Researcher: The target is region 2 of sigma-70 from Actinomycetes.

Target sequence: MGDLDEAASVFTGVRPRLFGIAYRMLGSASEADGLLQDVWLRWQATDRSVVDNPGAFLATTTTRLAIDELRSARARRETYVGPWLRSRSTPARTRSWVPSAGRRWNSRS

Starting minibinder: SKEREKLIKELKKLIKEFVKKAAKNKLMKKLKALYEFYEEEGSEEGALDFVKLLDENKDEFPKELQKYIDKLVKIKDKIEDA

A model of the two together, with the target as the first chain:
């Protein structure tokens, strides 16, 4: 059994519990599944010979990534809600805005 | 060592008290699943990682709980030095 096969066996064995953690934190099965794909990639890249408790390591990794996602989502909400909800008195920050068919910018300015 | 084991037992006790004290905190509510996992596993690594995670996210807690986290970190540091 190869090193990657052993890593997959460990991950698969604990995955239902990791999913439970991710789902309880993110509230979305789709987001939880995406997070666990990232956890799997990190597990593959880990020097597993120095990991004394793979379950604890993976549960903590899952949680750390979920916290990062919650912070990222909060930051996106605060950015979009603030500028767009108050008014458009400041110039839009979207420089990639495409105003018309043919993708010509500023055809009206 | 015997001193290290005593510190680990103390840390786990204080973590449990913190979780009870912080039960209504938004982040702590989301961390409950990890805490439950750590309690079931009983691992030293889990306890140390939990404290590190609390410290990394200390700004999510009110000041009295931040002082509690600081106490946990001091014990964690003693364990890692032992």
């Amino acid at each position: 059994m190869g090193d990657l096969d052993e890593a997959a066996s460990v991950f698969t064995g604990v995955r239902p519990r990791l999913f439970g953690i991710a789902y309880r934190m993110l509230g979305s099965a789709s987001e939880a599944d995406g997070l666990l794909q990232d956890v799997w990639l990190r597990w593959q890249a880990t020097d597993r010979s120095v990991v004394d408790n793979p379950g604890a390591f993976l549960a903590t990794t899952t949680t750390r990534l979920a916290i990062d996602e919650l912070r990222s989502a909060r930051a996106r909400r605060e950015t979009y809600v603030g500028p767009w909800l108050r008014s458009r008195s400041t110039p839009a920050r979207t420089r990639s805005w495409v105003p018309s068919a043919g993708r010509r910018w500023n055809s009206r300015s | 060592s015997k001193e290290r084991e005593k510190l680990i037992k103390e840390l786990k006790k204080l973590i449990k008290e913190f979780v009870k004290k912080a039960a209504k905190n938004k982040l702590m509510k989301k961390l409950k699943a990890l805490y439950e996992f750590y309690e079931e596993e009983g691992s030293e690594e889990g306890a140390l990682d939990f404290v590190k995670l609390l410290d990394e996210n200390k700004d999510e807690f009110p000041k009295e709980l931040q002082k509690y986290i600081d106490k946990l970190v001091k014990i964690k540091d003693k364990i890692e030095d032992a």

All structures and binding outcomes here are computed predictions, not measurements.

Do the binder mutations K30F and N57E together reduce predicted binding?

Modeller: Yes, sharply. Binder K30 hydrogen-bonds to the backbone of target M25 and lies against M25 and L70. Phenylalanine touches M25 and W84 but cannot make that bond. E57 trades a hydrogen bond to target R71 for a salt bridge, while binder E60 loses its bridge to target R74. Either mutation could be responsible.

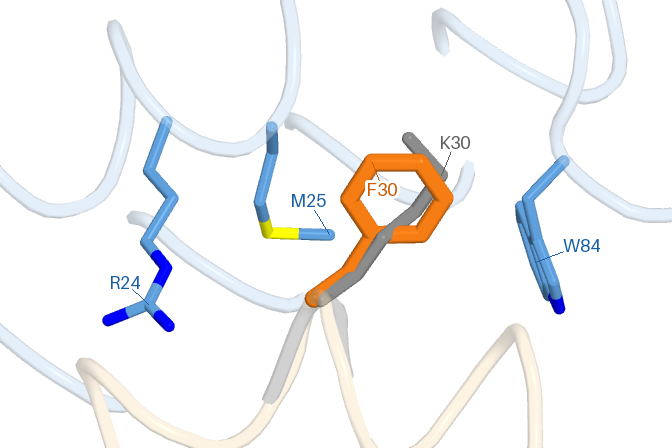
K30F near target R24, M25 and W84, overlaid on the new pose, with the old side chain gray, the new one orange and target residues blue. In every panel, a dashed line is a polar contact in that particular model; the text goes by what most predictions agree on, which may be fewer bonds.

Researcher: Tighter or looser binding after V19P?

Modeller: Looser, by prediction. Neither residue keeps contact with the target, but proline inside the binder's first helix probably disturbs the fold supporting the interface. Binder A33 also loses contact with target I21.

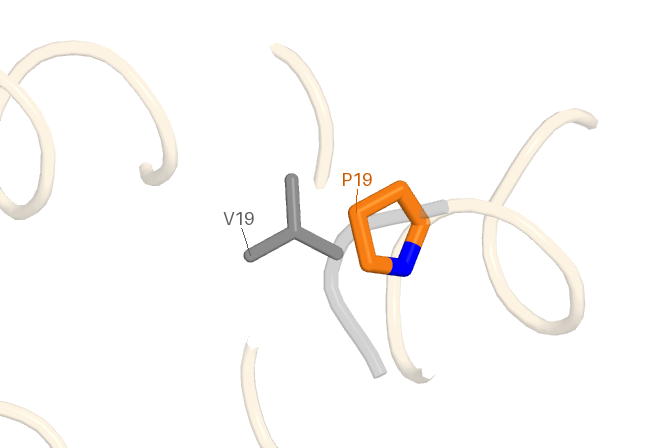
V19P, with no target residue close enough to draw.

Researcher: Is it correct that the candidate with A33G and L53I outperforms the parent?

Modeller: Correct; it is predicted to bind better and becomes the parent. Glycine only grazes target I21 and R24, where alanine rested, and I53 keeps target T63 but gives up I67. These thinner contacts don't explain the gain, and neither mutation can be credited alone.

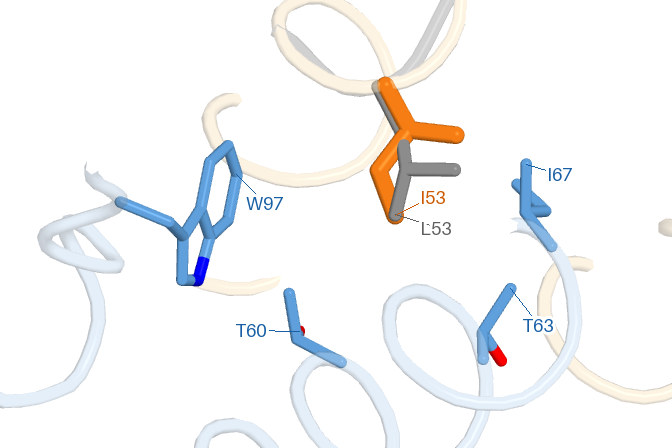
L53I near target T60, T63, I67 and W97.

Researcher: Is F37Y worth pursuing?

Modeller: Not for binding; the prediction is about level, so the parent stays. Tyrosine keeps phenylalanine's contacts with target R17, I21, G55 and A59 and adds a hydrogen bond to the G55 backbone. The ring seems to be what matters, with the new bond perhaps only repaying the hydroxyl's loss of water.

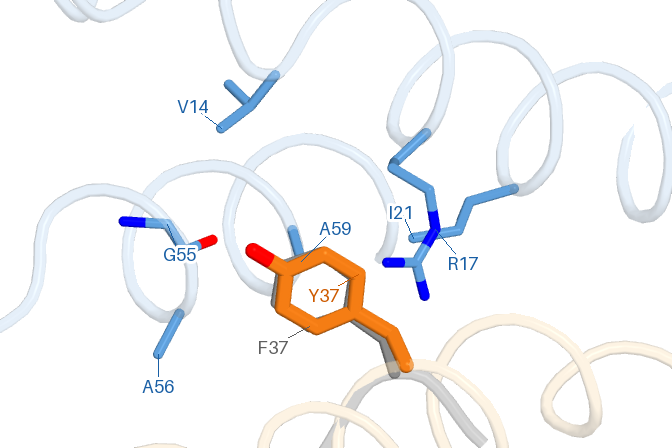
F37Y among target R17, I21, G55 and A59.

Researcher: True or false: F37L with E45D makes a weaker binder.

Modeller: True, much weaker in the prediction. Leucine retains only target R17 from the ring's contacts, and binder E40 loses its salt bridge to that arginine. D45 no longer sits near the like charge of target D52, but any relief is outweighed. I suspect the missing ring.

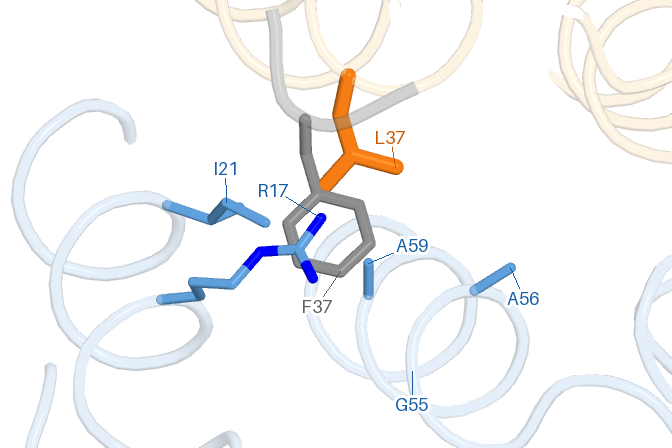
F37L near target R17, I21, G55 and A59.

Researcher: Would Y38T with N57W be a stronger or a weaker candidate?

Modeller: Far weaker, the prediction suggests. Binder Y38 rests against target A56 and hydrogen-bonds to T60, and the shorter threonine reaches neither. W57 lies against target I67 and R71 but drops asparagine's hydrogen bond to R71. Both losses could contribute.

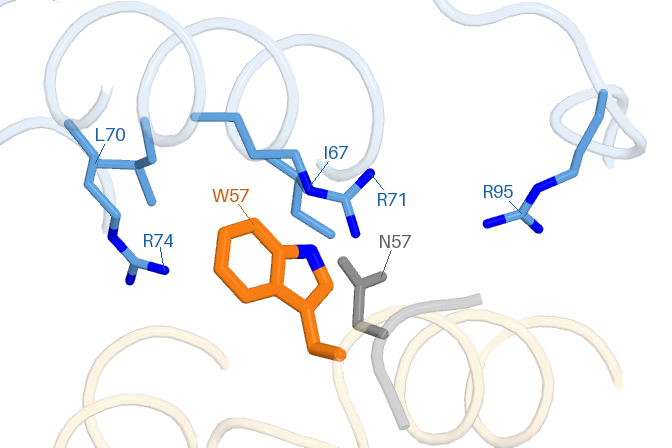
N57W near target I67, L70, R71 and R74.

Researcher: Does F37L with L48M reduce predicted binding?

Modeller: Yes, greatly. Leucine now just brushes target I21, and position 48 stays off the target either way. A new salt bridge from binder E41 to target R17 doesn't compensate. Both F37L candidates fall badly while tyrosine holds, suggesting this patch needs a broad aromatic ring.

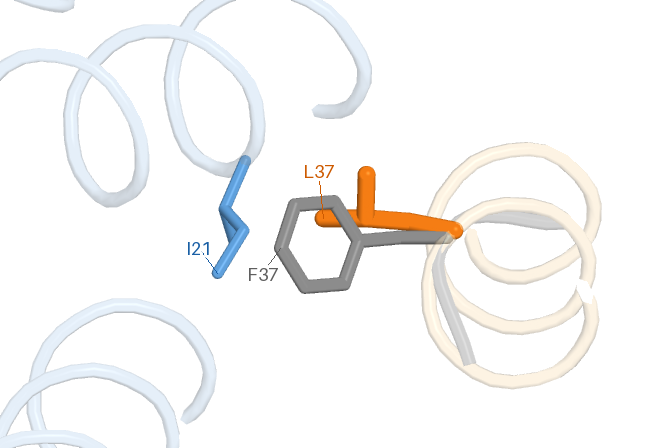
F37L beside target I21.

Researcher: Is binding tighter or looser after G33P?

Modeller: Tighter, as modelled, and this becomes the parent. Proline settles against target I21 and R24, which glycine hardly reaches. Binder E41 gains a hydrogen bond to the backbone of target A56, though binder F37 loses I21. Proline often disrupts helices, but here its compact ring may fill a gap and steady the local shape.

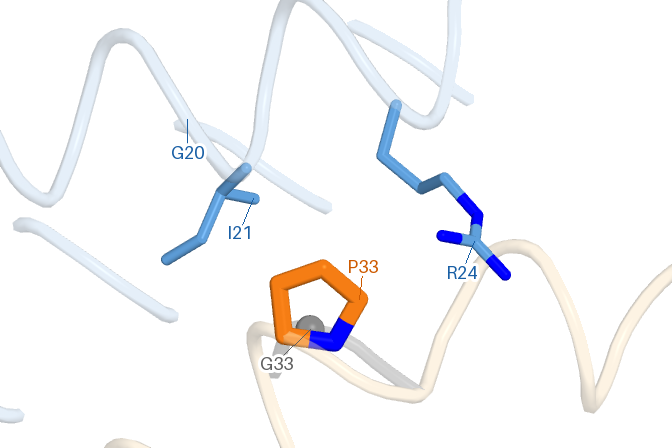
G33P beside target G20, I21 and R24.

Researcher: Is it correct that K29N with E36Y beats the parent?

Modeller: Incorrect; it is predicted to do far worse, with no reliable binding arrangement. In the parent, the backbone of binder K29 hydrogen-bonds to target R24, and binder E36 skims target R17. Removing an acid near these arginines may hurt, but there are no trustworthy new contacts to judge from.

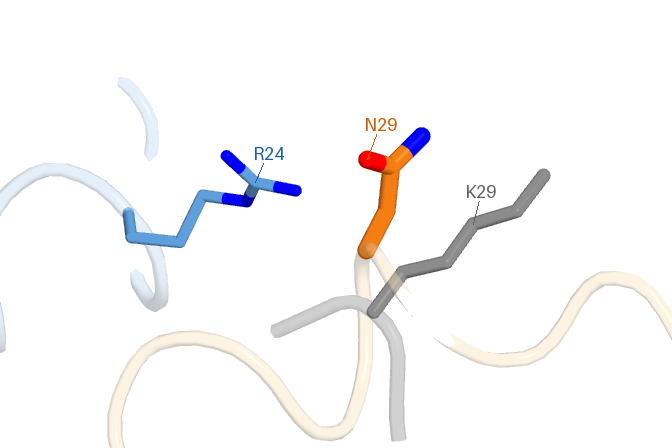
K29N beside target R24, with the variant laid onto the earlier pose.

Researcher: Is K30D worth pursuing?

Modeller: No, its predicted binding is much worse. Aspartate loses the hydrogen bond to target M25 and scarcely reaches M25 or L70. Binder E41 also loses its bonds to target N53 and A56. Lysine's long carbon stem and positive tip probably suit this spot better than a short acid.

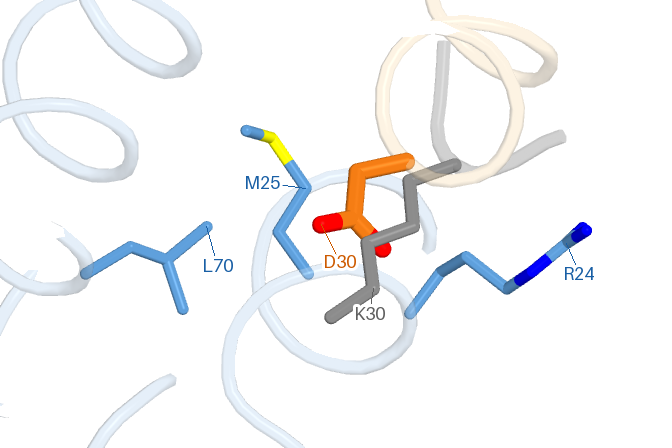
K30D near target R24, M25 and L70.

Researcher: True or false: K30Q with E56Q weakens binding.

Modeller: True, and the predicted drop is large. Q30 keeps only a glancing contact with target M25, and neutral Q56 gives up the salt bridge to target R64. The effects can't be separated, but aromatic, acidic and amide replacements for binder K30 have all appeared in much poorer candidates.

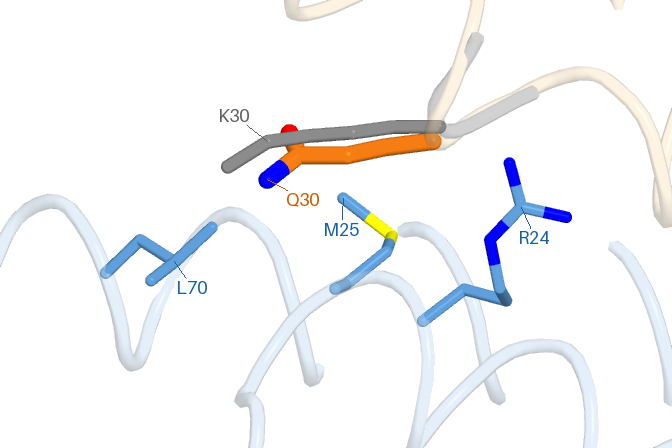
K30Q near target R24, M25 and L70.

Researcher: Would I53F make a stronger or a weaker candidate?

Modeller: Much weaker, it seems from the prediction. Phenylalanine touches target R64 and I67 as well as isoleucine's T63, yet binder K29, E41 and D49 lose hydrogen bonds to target R24, A56 and T60, respectively. The bulky ring may keep the helices from seating properly.

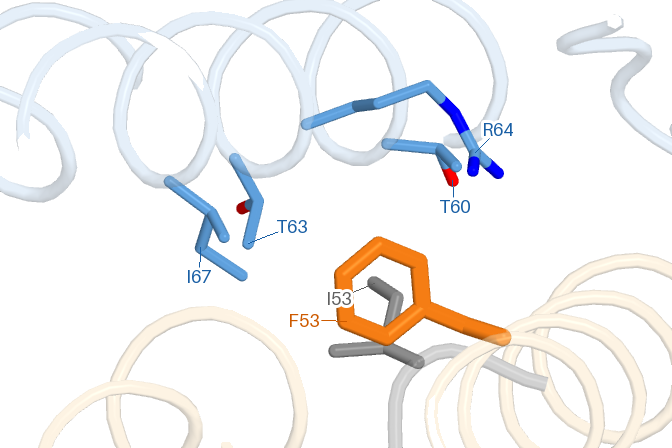
I53F near target T60, T63, R64 and I67.

Researcher: Do E41D and E80A reduce binding?

Modeller: No, predicted binding holds, and the parent stays. The shorter D41 keeps the hydrogen bond to target N53 and loses the one to the A56 backbone, which therefore looks dispensable. Position 80 has no lasting target contact either way.

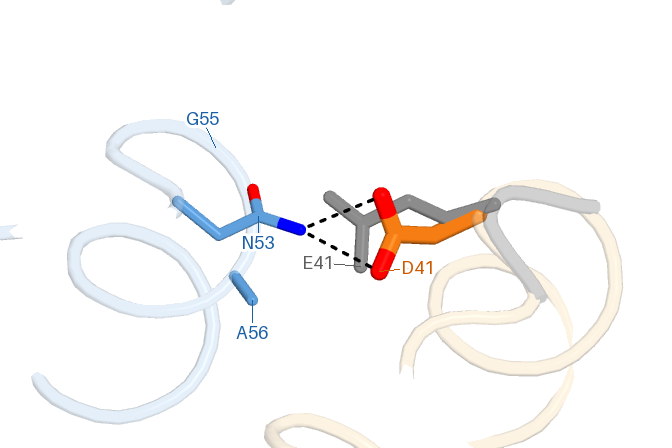
E41D near target N53, G55 and A56.

Researcher: Tighter or looser after S43L and I53N?

Modeller: Far looser by prediction, and the binder finds no dependable placement. Leucine cannot make the side-chain hydrogen bond from binder S43 to target N53, and asparagine replaces the nonpolar side chain against target T63. Either could matter, but that is inferred from the parent's contacts alone.

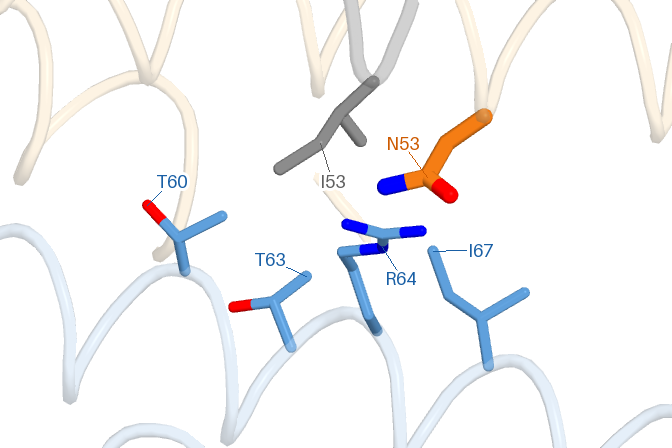
I53N near target T60, T63, R64 and I67.

Researcher: Is it correct that Y38W with D49E outperforms the parent?

Modeller: Incorrect; it underperforms badly in the prediction. Tryptophan loses tyrosine's contacts with target A56 and T60. E49 gains a salt bridge to target R64 but drops aspartate's hydrogen bond to T60. Both positions thus stop bonding to that threonine, which may cost more than the bridge returns.

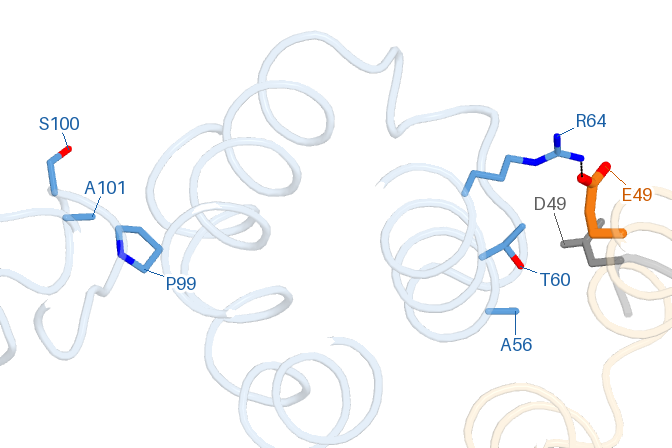
D49E near target A56, T60 and R64.

Researcher: Is L27I with E60A worth pursuing?

Modeller: No, it is expected to bind worse. Position 27 loses its faint contact with target M25, and alanine removes binder E60's salt bridge to target R74. The binder also shifts on the target, so the lost charge pair is only one plausible cause.

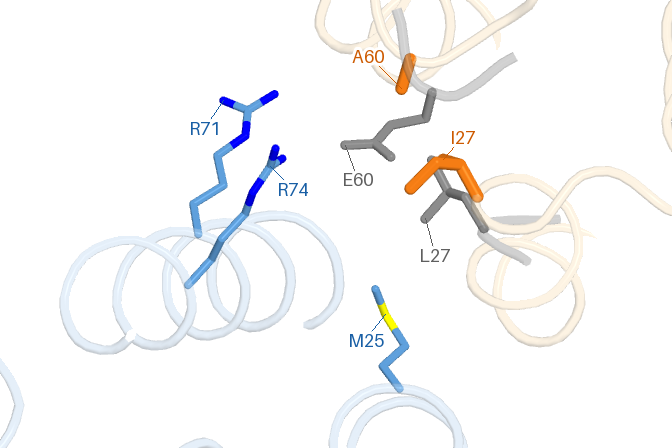
E60A and L27I with target M25, R71 and R74.

Researcher: True or false: L34F with D49N makes a weaker binder.

Modeller: False; it is predicted to be stronger and becomes the parent. F34 adds target T60 to leucine's A59 and T63, and N49 preserves the hydrogen bond to T60. Binder L27 and L31 now meet target I67, and binder E36 pairs with target R24. Binder K30 loses its hold on target M25, so that bond isn't indispensable. Fuller nonpolar contact may explain the gain, though the mutations aren't separated.

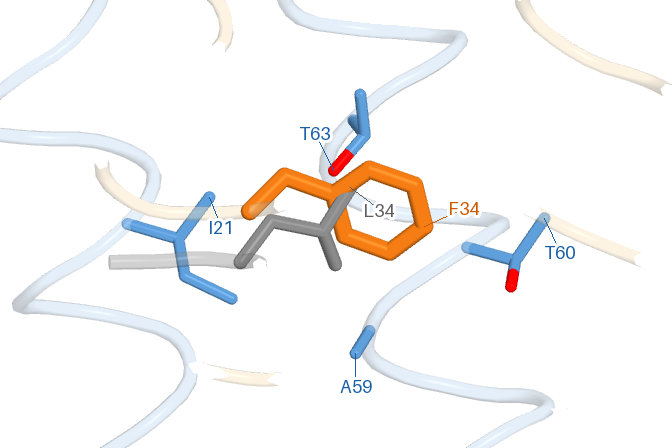
L34F near target I21, A59, T60 and T63.

Researcher: Would E36D with S43L be stronger or weaker?

Modeller: Much weaker, as computed. D36 keeps the salt bridge to target R24. L43 leans on target A56 where serine skirted N53, and binder E41 loses its bond to N53 while gaining a bridge to target R17. Both S43L candidates fare poorly, hinting that this loop prefers a small polar residue, but neither isolates it.

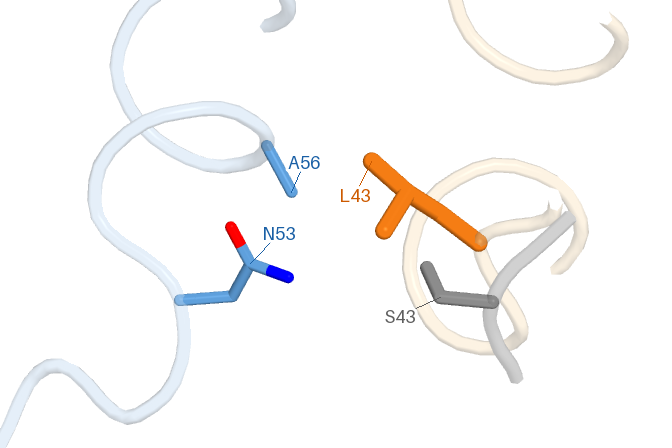
S43L near target N53 and A56.

Researcher: Which design is best overall?

Modeller: The one carrying A33P, L34F, D49N and L53I. Its predicted binding is far better than the starting design's, and its modelled interface is confident.

Final sequence: SKEREKLIKELKKLIKEFVKKAAKNKLMKKLKPFYEFYEEEGSEEGALNFVKILDENKDEFPKELQKYIDKLVKIKDKIEDA

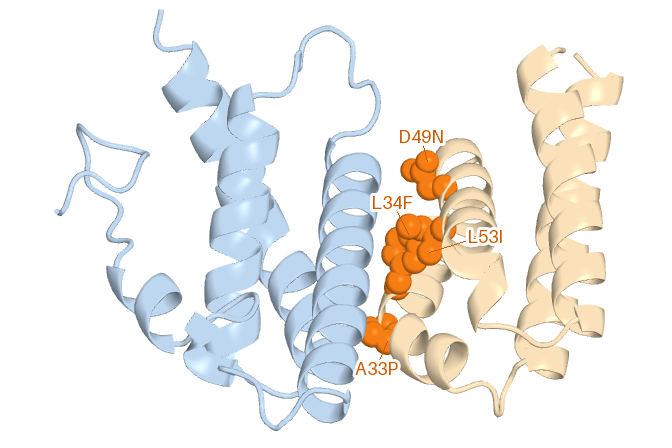
The final complex, with the target pale blue, the binder pale orange and side chains that differ from the start as orange spheres.

Researcher: What does this target want from a binder?

Modeller: The predictions favor a close-fitting nonpolar core from the binder's second and third helices. That means an aromatic ring at 37 against target R17, I21, G55 and A59, proline at 33 against target I21 and R24, and a medium aliphatic residue such as isoleucine at 53. They also favor phenylalanine at 34 paired with asparagine at 49, both meeting target T60, with lysine kept at 30 and tyrosine at 38.

Around that core, acidic side chains meet the target's arginines: binder E36 with R24, E40 with R17, E56 with R64, and D59 and E60 with R71, the latter also reaching R74. Binder N57 hydrogen-bonds to target R71, and either acid at 41 can bond to target N53.

The predictions argue against proline at 19, aspartate at 30, leucine at 37 and phenylalanine at 53. From paired mutations only, they also caution against leucine at 43 and removing the acids at 36, 56 or 60. Extra contacts are no sure gain when they displace existing ones.